# Fitting a minibinder to a cellobiose-specific IIB component

Our starting design is a 71-residue helical minibinder that rests its first and third helices against the PTS system cellobiose-specific IIB component.

Target: MVRIIVCCSQGMSSSALMQKMRSYITNAGVDAEVKAATTSQIMSAEMDFDIVMLGPQIRFEKKKLQAAFPDKVIEVIPMQSYGRLDGEGVVKFGLRLLEEKKG

Starting design: NSERLSENLKEARIVYQLLDDIVRINGLEGNEDFQRLRREIRRAIRSGNVTRDAIDYFYDELEEILERLEQ

Predicted complex (target, then binder):
């Protein structure tokens, strides 16, 4: 089970993107789950995750999170994927990054 | 077709909100490049005539402004 955290500013667009990500995971039979979290929740180390996908609004947080979690995938959602609500594209991007890290 | 125009308009509104969030979260209200781009996007949305080329331009400009700030 790949555990994906989506970390964005509050807003309807991030909820809509997550719904599309979950729909793709279900429809394609991907062994993954998607949860929302704030940077504070992630930094508290109370969450178990493989991937953090940051909303473009908080892209400047990537360096701090990656330093705190050097062995995890931390990446910014491409703006076009975010604007298009491309849930499939975001999931595939995250999984590709995870494969590259393991390989 | 009107389906593509409707989707472009929806996407432009998301990009507009994304820009607005970037400005507010990072304290960039005084950045003239963001303010000009914000007005361009708003004008496109209000016209109801949002093309794919316009949206691509908005993404490119937004990325360029952000890259300059990251140095």
């Amino acid at each position: 089970m790949v555990r994906i955290i989506v970390c964005c500013s509050q807003g309807m667009s991030s909820s809509a993107l997550m719904q599309k990500m979950r729909s793709y995971i279900t429809n394609a039979g991907v062994d993954a789950e998607v949860k929302a979290a704030t940077t504070s929740q992630i930094m508290s180390a109370e969450m178990d995750f493989d991937i953090v996908m940051l909303g473009p609004q908080i892209r400047f947080e990537k360096k701090k999170l990656q330093a705190a979690f050097p062995d995890k995938v931390i990446e910014v959602i491409p703006m076009q994927s975010y604007g298009r609500l491309d849930g499939e594209g975001v999931v595939k991007f995250g999984l590709r990054l995870l494969e590259e890290k393991k390989g | 077709n009107s389906e593509r125009l409707s989707e472009n308009l929806k996407e432009a509104r998301i990009v507009y909100q994304l820009l607005d969030d970037i400005v507010r979260i990072n304290g960039l209200e005084g950045n003239e490049d963001f303010q000009r781009l914000r007005r361009e996007i708003r004008r496109a949305i209000r016209s109801g005539n949002v093309t794919r080329d316009a949206i691509d331009y908005f993404y490119d400009e937004l990325e360029e402004i952000l890259e300059r700030l990251e140095q």

Helix 1 runs from the target's Gly83 and Arg84 to its Pro56–Ile58 loop. Helix 3 covers target Met79 and Gln80 and reaches Arg59 and Phe60. All structures and binding outcomes here are computed, with nothing measured. Substitutions are made in the working design, meaning the best binder so far.

## 1. V15I, D56E

Problem: Binder Val15 has no steady contact, and Asp56 grazes target Gln80. Is this design likely to gain or lose affinity?

Solution: A gain is predicted, and both substitutions enter the working design. Glu56 hydrogen-bonds to target Gln80, plausibly through its longer reach. Ile15 makes no steady contact, though it may contribute indirectly.

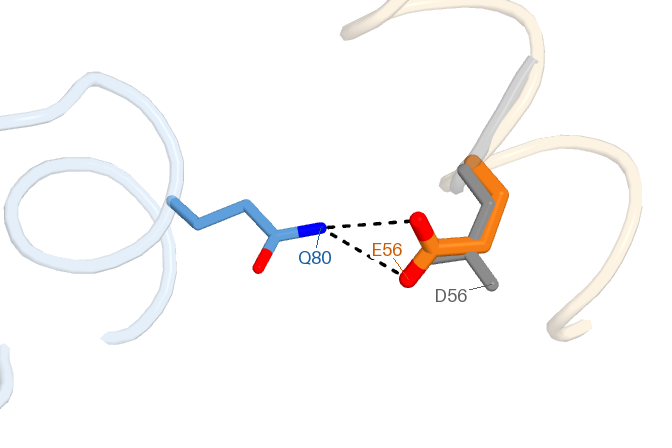
D56E beside target Gln80, with the old side chain gray, the new one orange and the target blue. Dashes in these pictures mark polar contacts in a single prediction; the text goes by what most predictions agree on, which may be fewer bonds.

## 2. E11R, E70D

Problem: Binder Glu11 lies against target Gly83 and Arg84, while Glu70 pairs with target Arg59 and touches Phe60. Should we prioritize this design?

Solution: No, predicted binding falls. Arg11 brings positive charge near target Arg84, and the shorter Asp70 keeps its salt bridge but leaves target Phe60. Either could cost affinity.

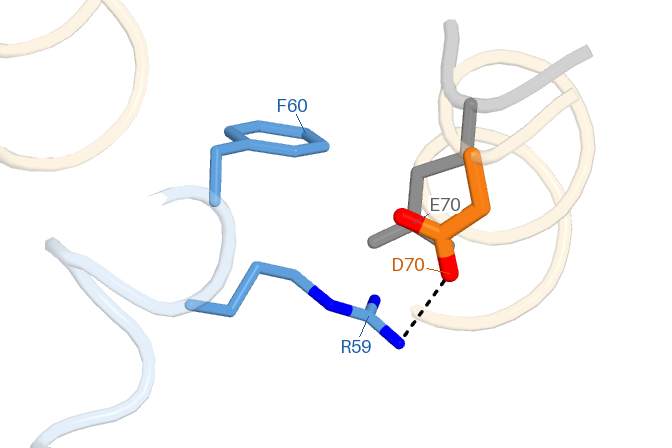
E70D with target Arg59 and Phe60.

## 3. I25L, Y59H, L69F, E70L

Problem: Binder Ile25 meets target Ile58, Tyr59 covers target Met79 and Gln80, Leu69 grazes target Phe60, and Glu70 pairs with target Arg59. A help, a hindrance, or neither?

Solution: A large predicted hindrance. His59 leaves target Met79, Leu25 shifts to target Gln57, and Phe69 and Leu70 hardly engage. Both salt bridges to target Arg59 vanish, so lost packing and lost charge pairing may share the blame.

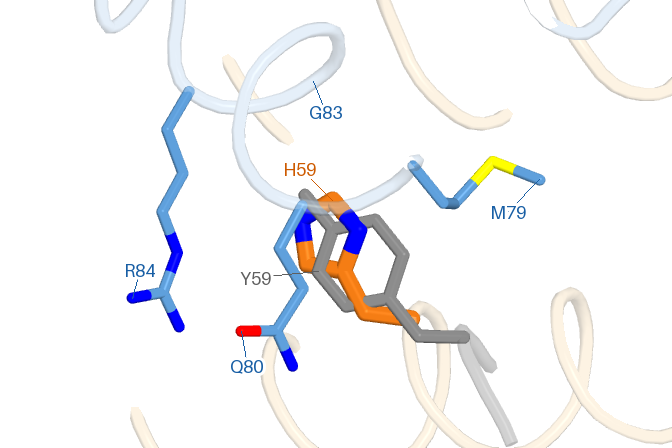
Y59H with target Met79, Gln80, Gly83 and Arg84.

## 4. I14V, D20N, L66M, E70A

Problem: Binder Ile14 touches target Tyr82, Gly83 and Leu85, and Asp20 has no steady partner. Leu66 and Glu70 both meet target Arg59 and Phe60, with Leu66 also reaching target Met79. Is this a downgrade?

Solution: No, it is modelled as a lateral move, and the working design stays. Val14 keeps target Gly83, Met66 keeps target Arg59 and Phe60, and Ala70 touches the same ring. Glu70's salt bridge appears dispensable, although new contacts elsewhere may compensate.

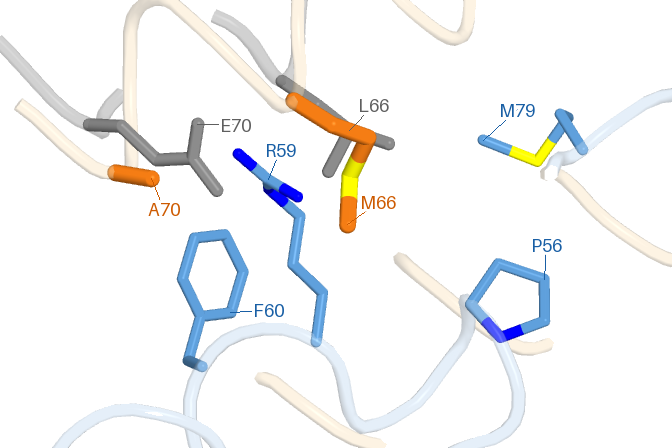
L66M and E70A with target Pro56, Arg59, Phe60 and Met79.

## 5. Y59F, L62D

Problem: On helix 3, binder Tyr59 and Leu62 both lean on target Met79. How does predicted affinity change?

Solution: It falls sharply. Both new residues still touch that methionine, and Phe59 adds target Gly83 and Arg84. The likelier culprit is Asp62, since a charge is costly to bury against a nonpolar side chain.

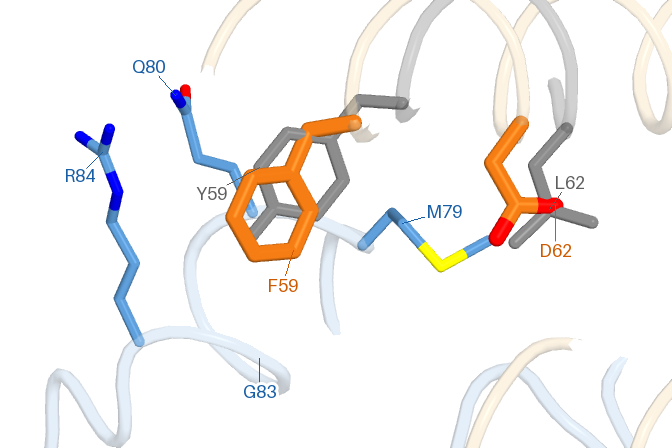
Y59F and L62D with target Met79, Gln80, Gly83 and Arg84.

## 6. I14N, E63D

Problem: Binder Ile14 sits against target Tyr82, Gly83 and Leu85, while Glu63 pairs with target Arg59 and touches Met79. Does this design hold on as well as before?

Solution: No, it is predicted to hold less well. Asn14 hydrogen-bonds to the backbone of target Gly83 but loses the other two neighbours, and Asp63 scarcely reaches its partners. The new bond apparently cannot repay these losses.

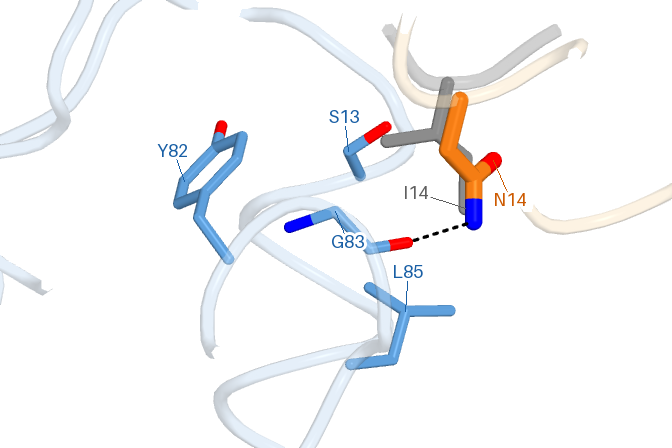
I14N with target Ser13, Tyr82, Gly83 and Leu85.

## 7. E11M, L66K

Problem: Binder Glu11 borders target Gly83 and Arg84, and Leu66 nestles among target Arg59, Phe60 and Met79. Should we expect a gain or a loss?

Solution: A large loss is predicted, with no reliable placement of the binder. Contacts cannot explain it, but Lys66 would put a positive charge in a largely nonpolar patch beside an arginine.

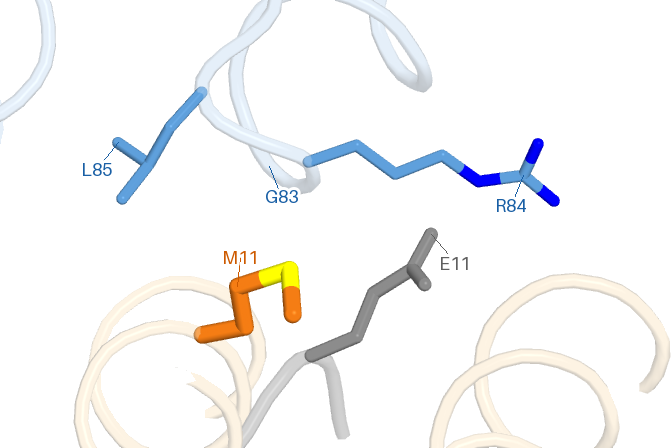
E11M with target Gly83, Arg84 and Leu85.

## 8. L18V, D21N, N26G, E63R

Problem: Binder Leu18 spans target Pro56, Gln57, Met79 and Tyr82. Asp21 hydrogen-bonds to target Ser9, Asn26 bonds to the backbone of target Gln57, and Glu63 pairs with target Arg59. Is this one worth making first?

Solution: No, predicted binding drops steeply, and the docking is uncertain. Possible causes include Val18's shorter reach, the lost side chain at position 26, and Arg63 facing another arginine.

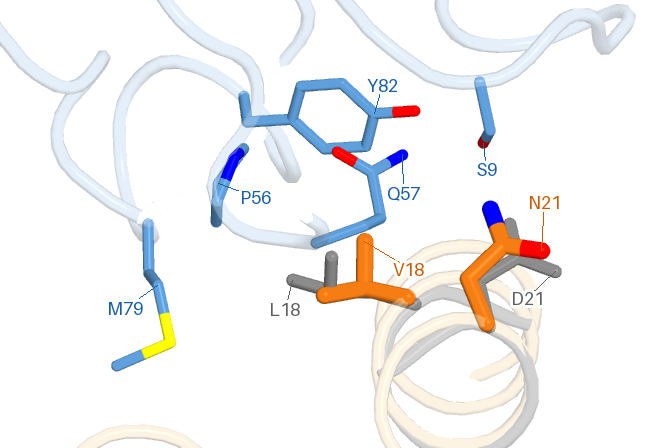
L18V and D21N laid onto the earlier pose, with target Ser9, Pro56, Gln57, Met79 and Tyr82.

## 9. E56A, L66E

Problem: Binder Glu56 hydrogen-bonds to target Gln80, and Leu66 contacts target Arg59, Phe60 and Met79. What is your verdict?

Solution: A predicted hindrance. Glu66 gains a salt bridge to target Arg59 but leaves Phe60, and the hydrogen bonds from binder positions 56 and 26 disappear. The charge pair seems a poor trade.

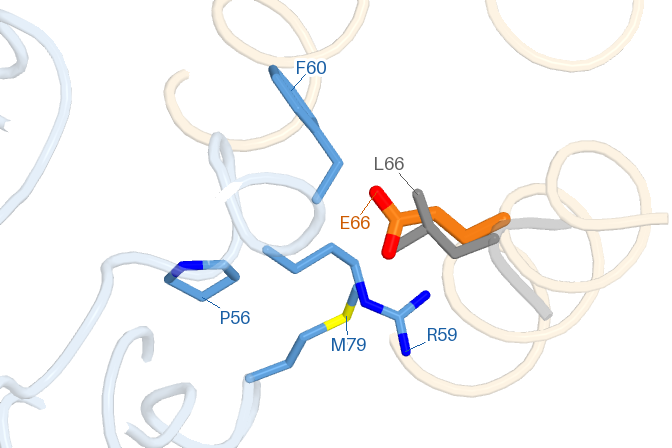
L66E with target Pro56, Arg59, Phe60 and Met79.

## 10. L18R, L62K, L66F, E70Y

Problem: Binder Leu18, Leu62 and Leu66 surround target Met79, while Glu70 pairs with target Arg59. Should we count this as a downgrade?

Solution: Yes, a severe predicted downgrade, with no trustworthy pose to inspect. Two positive charges probably disrupt the nonpolar centre, and the added rings may crowd it.

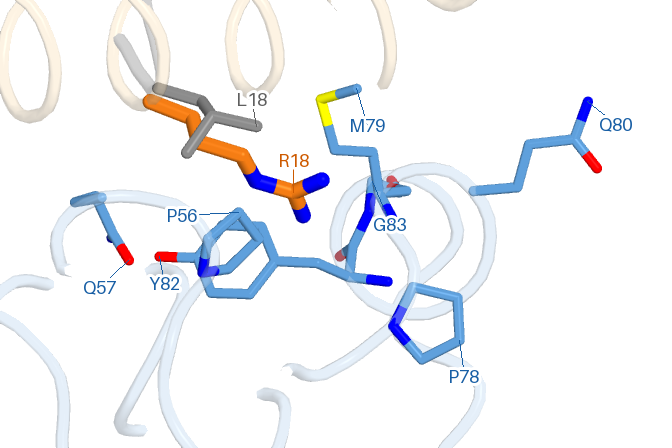
L18R laid onto the earlier pose, with target residues including Pro56, Gln57, Met79 and Tyr82.

## 11. I14D, L62F

Problem: Binder Ile14 meets target Tyr82, Gly83 and Leu85, and Leu62 meets target Met79. What happens to predicted affinity?

Solution: It falls a long way. Asp14 has no steady contact, while Phe62 stays on the methionine. Contacts shift along helix 1, suggesting that lost packing, extra bulk or both reseat the binder.

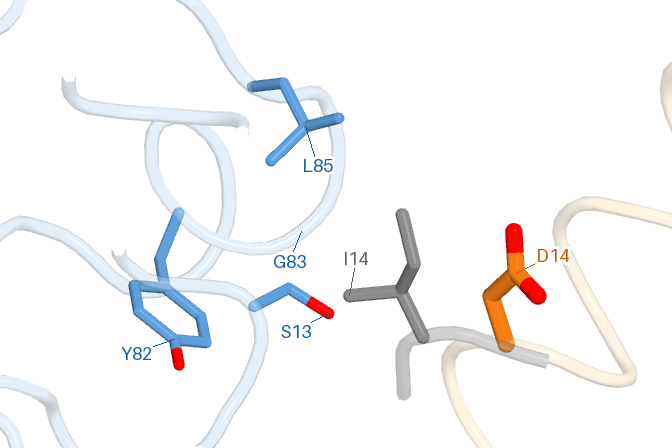
I14D with target Ser13, Tyr82, Gly83 and Leu85.

## 12. Q17K, R52K, I55V, E70A

Problem: Binder Gln17, Arg52 and Ile55 have no steady partners in the working design, while Glu70 pairs with target Arg59 and touches Phe60. Does the binder still hold on as well?

Solution: Yes, and it is predicted to hold better, so all four substitutions join the working design. Ala70 rests on target Arg59 and Phe60, Val55 grazes target Arg84, and neither lysine engages. Ile22 gains target Met79, while Ile14 loses target Tyr82 and Leu85. The binder may settle more favorably, but E70A also appears in the neutral design 4 and cannot claim sole credit.

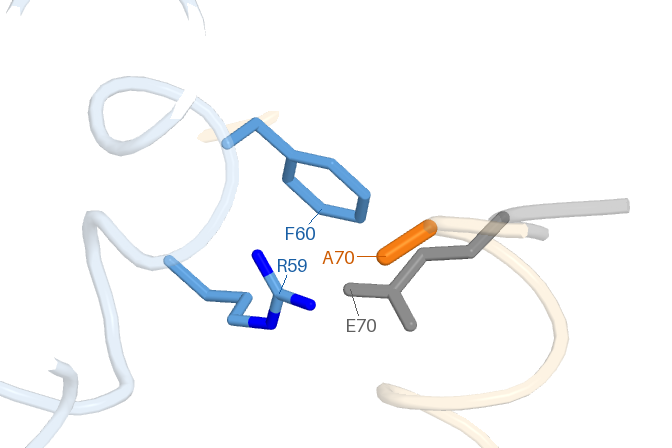
E70A with target Arg59 and Phe60.

## 13. I25F, Y59K

Problem: Binder Ile25 now touches target Ser9 and Gln57, and Tyr59 covers target Met79, Gln80, Gly83 and Arg84. Is affinity likely to rise or fall?

Solution: It is expected to fall greatly, and no dependable pose emerges. Lys59 may be at fault, replacing a broad ring with positive charge near an arginine, though Phe25 could also crowd the target's loops.

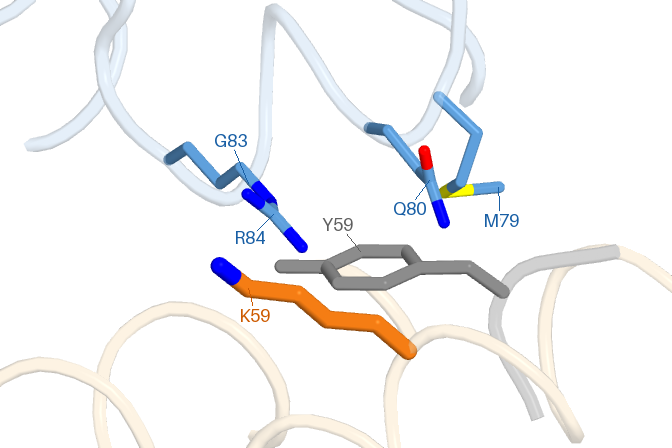
Y59K with target Met79, Gln80, Gly83 and Arg84.

## 14. D60V, L62M, L69H, A70V

Problem: Binder Asp60 brushes target Gln80, Leu62 meets target Met79, Leu69 meets target Phe60, and Ala70 touches target Arg59 and Phe60. Does this design deserve priority?

Solution: No, computed binding falls. Met62 keeps its partner, Val60 and His69 have no steady ones, and Val70 keeps only target Phe60. Binder Leu66 also leaves that ring, so poorer coverage of it is a plausible cause.

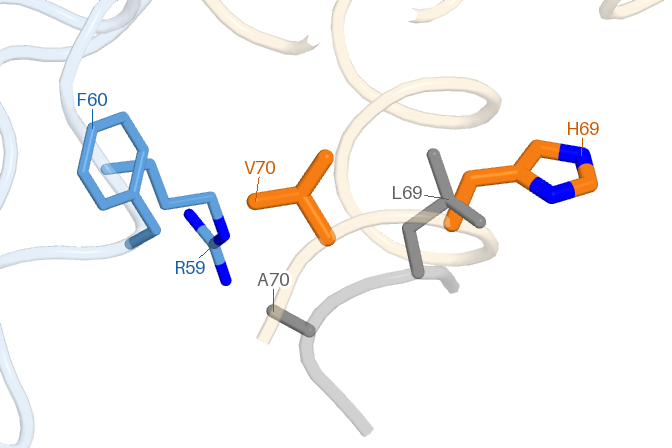
A70V and L69H with target Arg59 and Phe60.

## 15. E11R, L62W

Problem: Binder Glu11 now forms a salt bridge with target Arg84, and Leu62 rests on target Met79. Do these substitutions help, hinder, or do neither?

Solution: They are predicted to hinder greatly, leaving the binder's position unresolved. Arg11 would turn attraction into repulsion, and Trp62 is probably too large for its space.

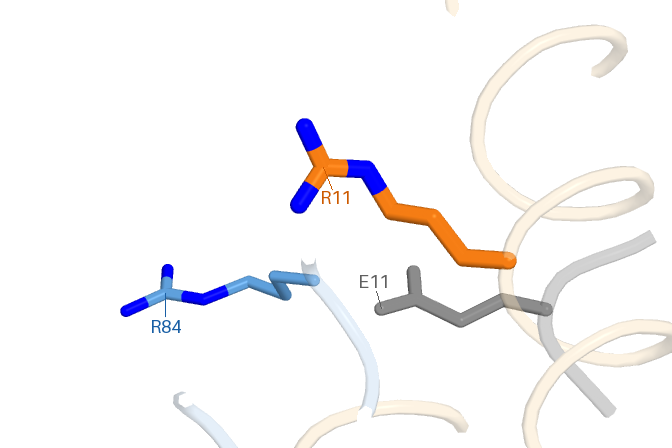
E11R with target Arg84.

## 16. D60E, L62F

Problem: Binder Asp60 only skims target Gln80, while Leu62 lies against target Met79. Is this a step down from the working design?

Solution: Yes, a large predicted one. Glu60 makes no steady contact. Phe62 still touches target Met79, but Ile22 loses it, and Tyr59 loses target Gly83 and Arg84. As in design 11, the ring may displace its neighbours, though it is never tested alone.

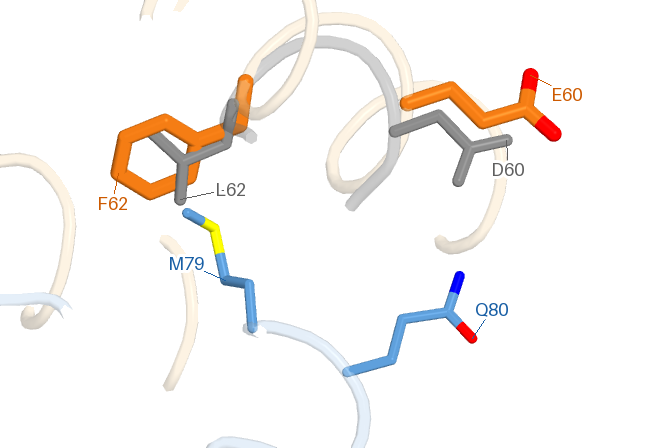
L62F and D60E with target Met79 and Gln80.

## What the target wants

The best binder is design 12, carrying V15I, Q17K, R52K, I55V, D56E and E70A. It is predicted to bind far better than the start, with a confidently modelled interface.

Final design: NSERLSENLKEARIIYKLLDDIVRINGLEGNEDFQRLRREIRRAIRSGNVTKDAVEYFYDELEEILERLAQ

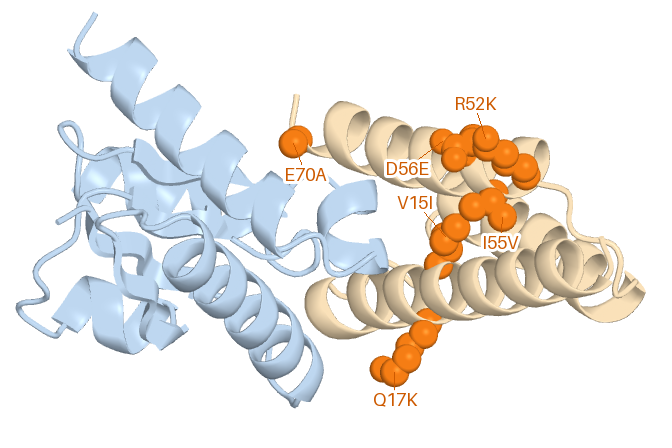
The final complex, with the target pale blue, the binder pale orange and side chains that differ from the start as orange spheres.

The predictions favor a nonpolar centre. Binder Ile22, Tyr59 and Leu62 gather around target Met79, Leu18 meets target Tyr82, and Leu66, Leu69 and a small Ala70 cover target Phe60. Position 59 appears to suit a broad aromatic ring and position 14 a branched nonpolar residue. Every design replacing Leu62 fares worse, whereas methionine seems tolerable at 66.

At the rim, they favor polar side chains that reach their partners: Glu11 and Glu56 for target Arg84, Glu56 also for target Gln80, and Asn26 for the backbone of target Gln57.

They disfavor charge at binder positions 14, 18, 59, 62 and 66, rings at 62, and arginine at 11 or 63, opposite the target's own arginines. Because substitutions always come in groups here, each preference remains an inference.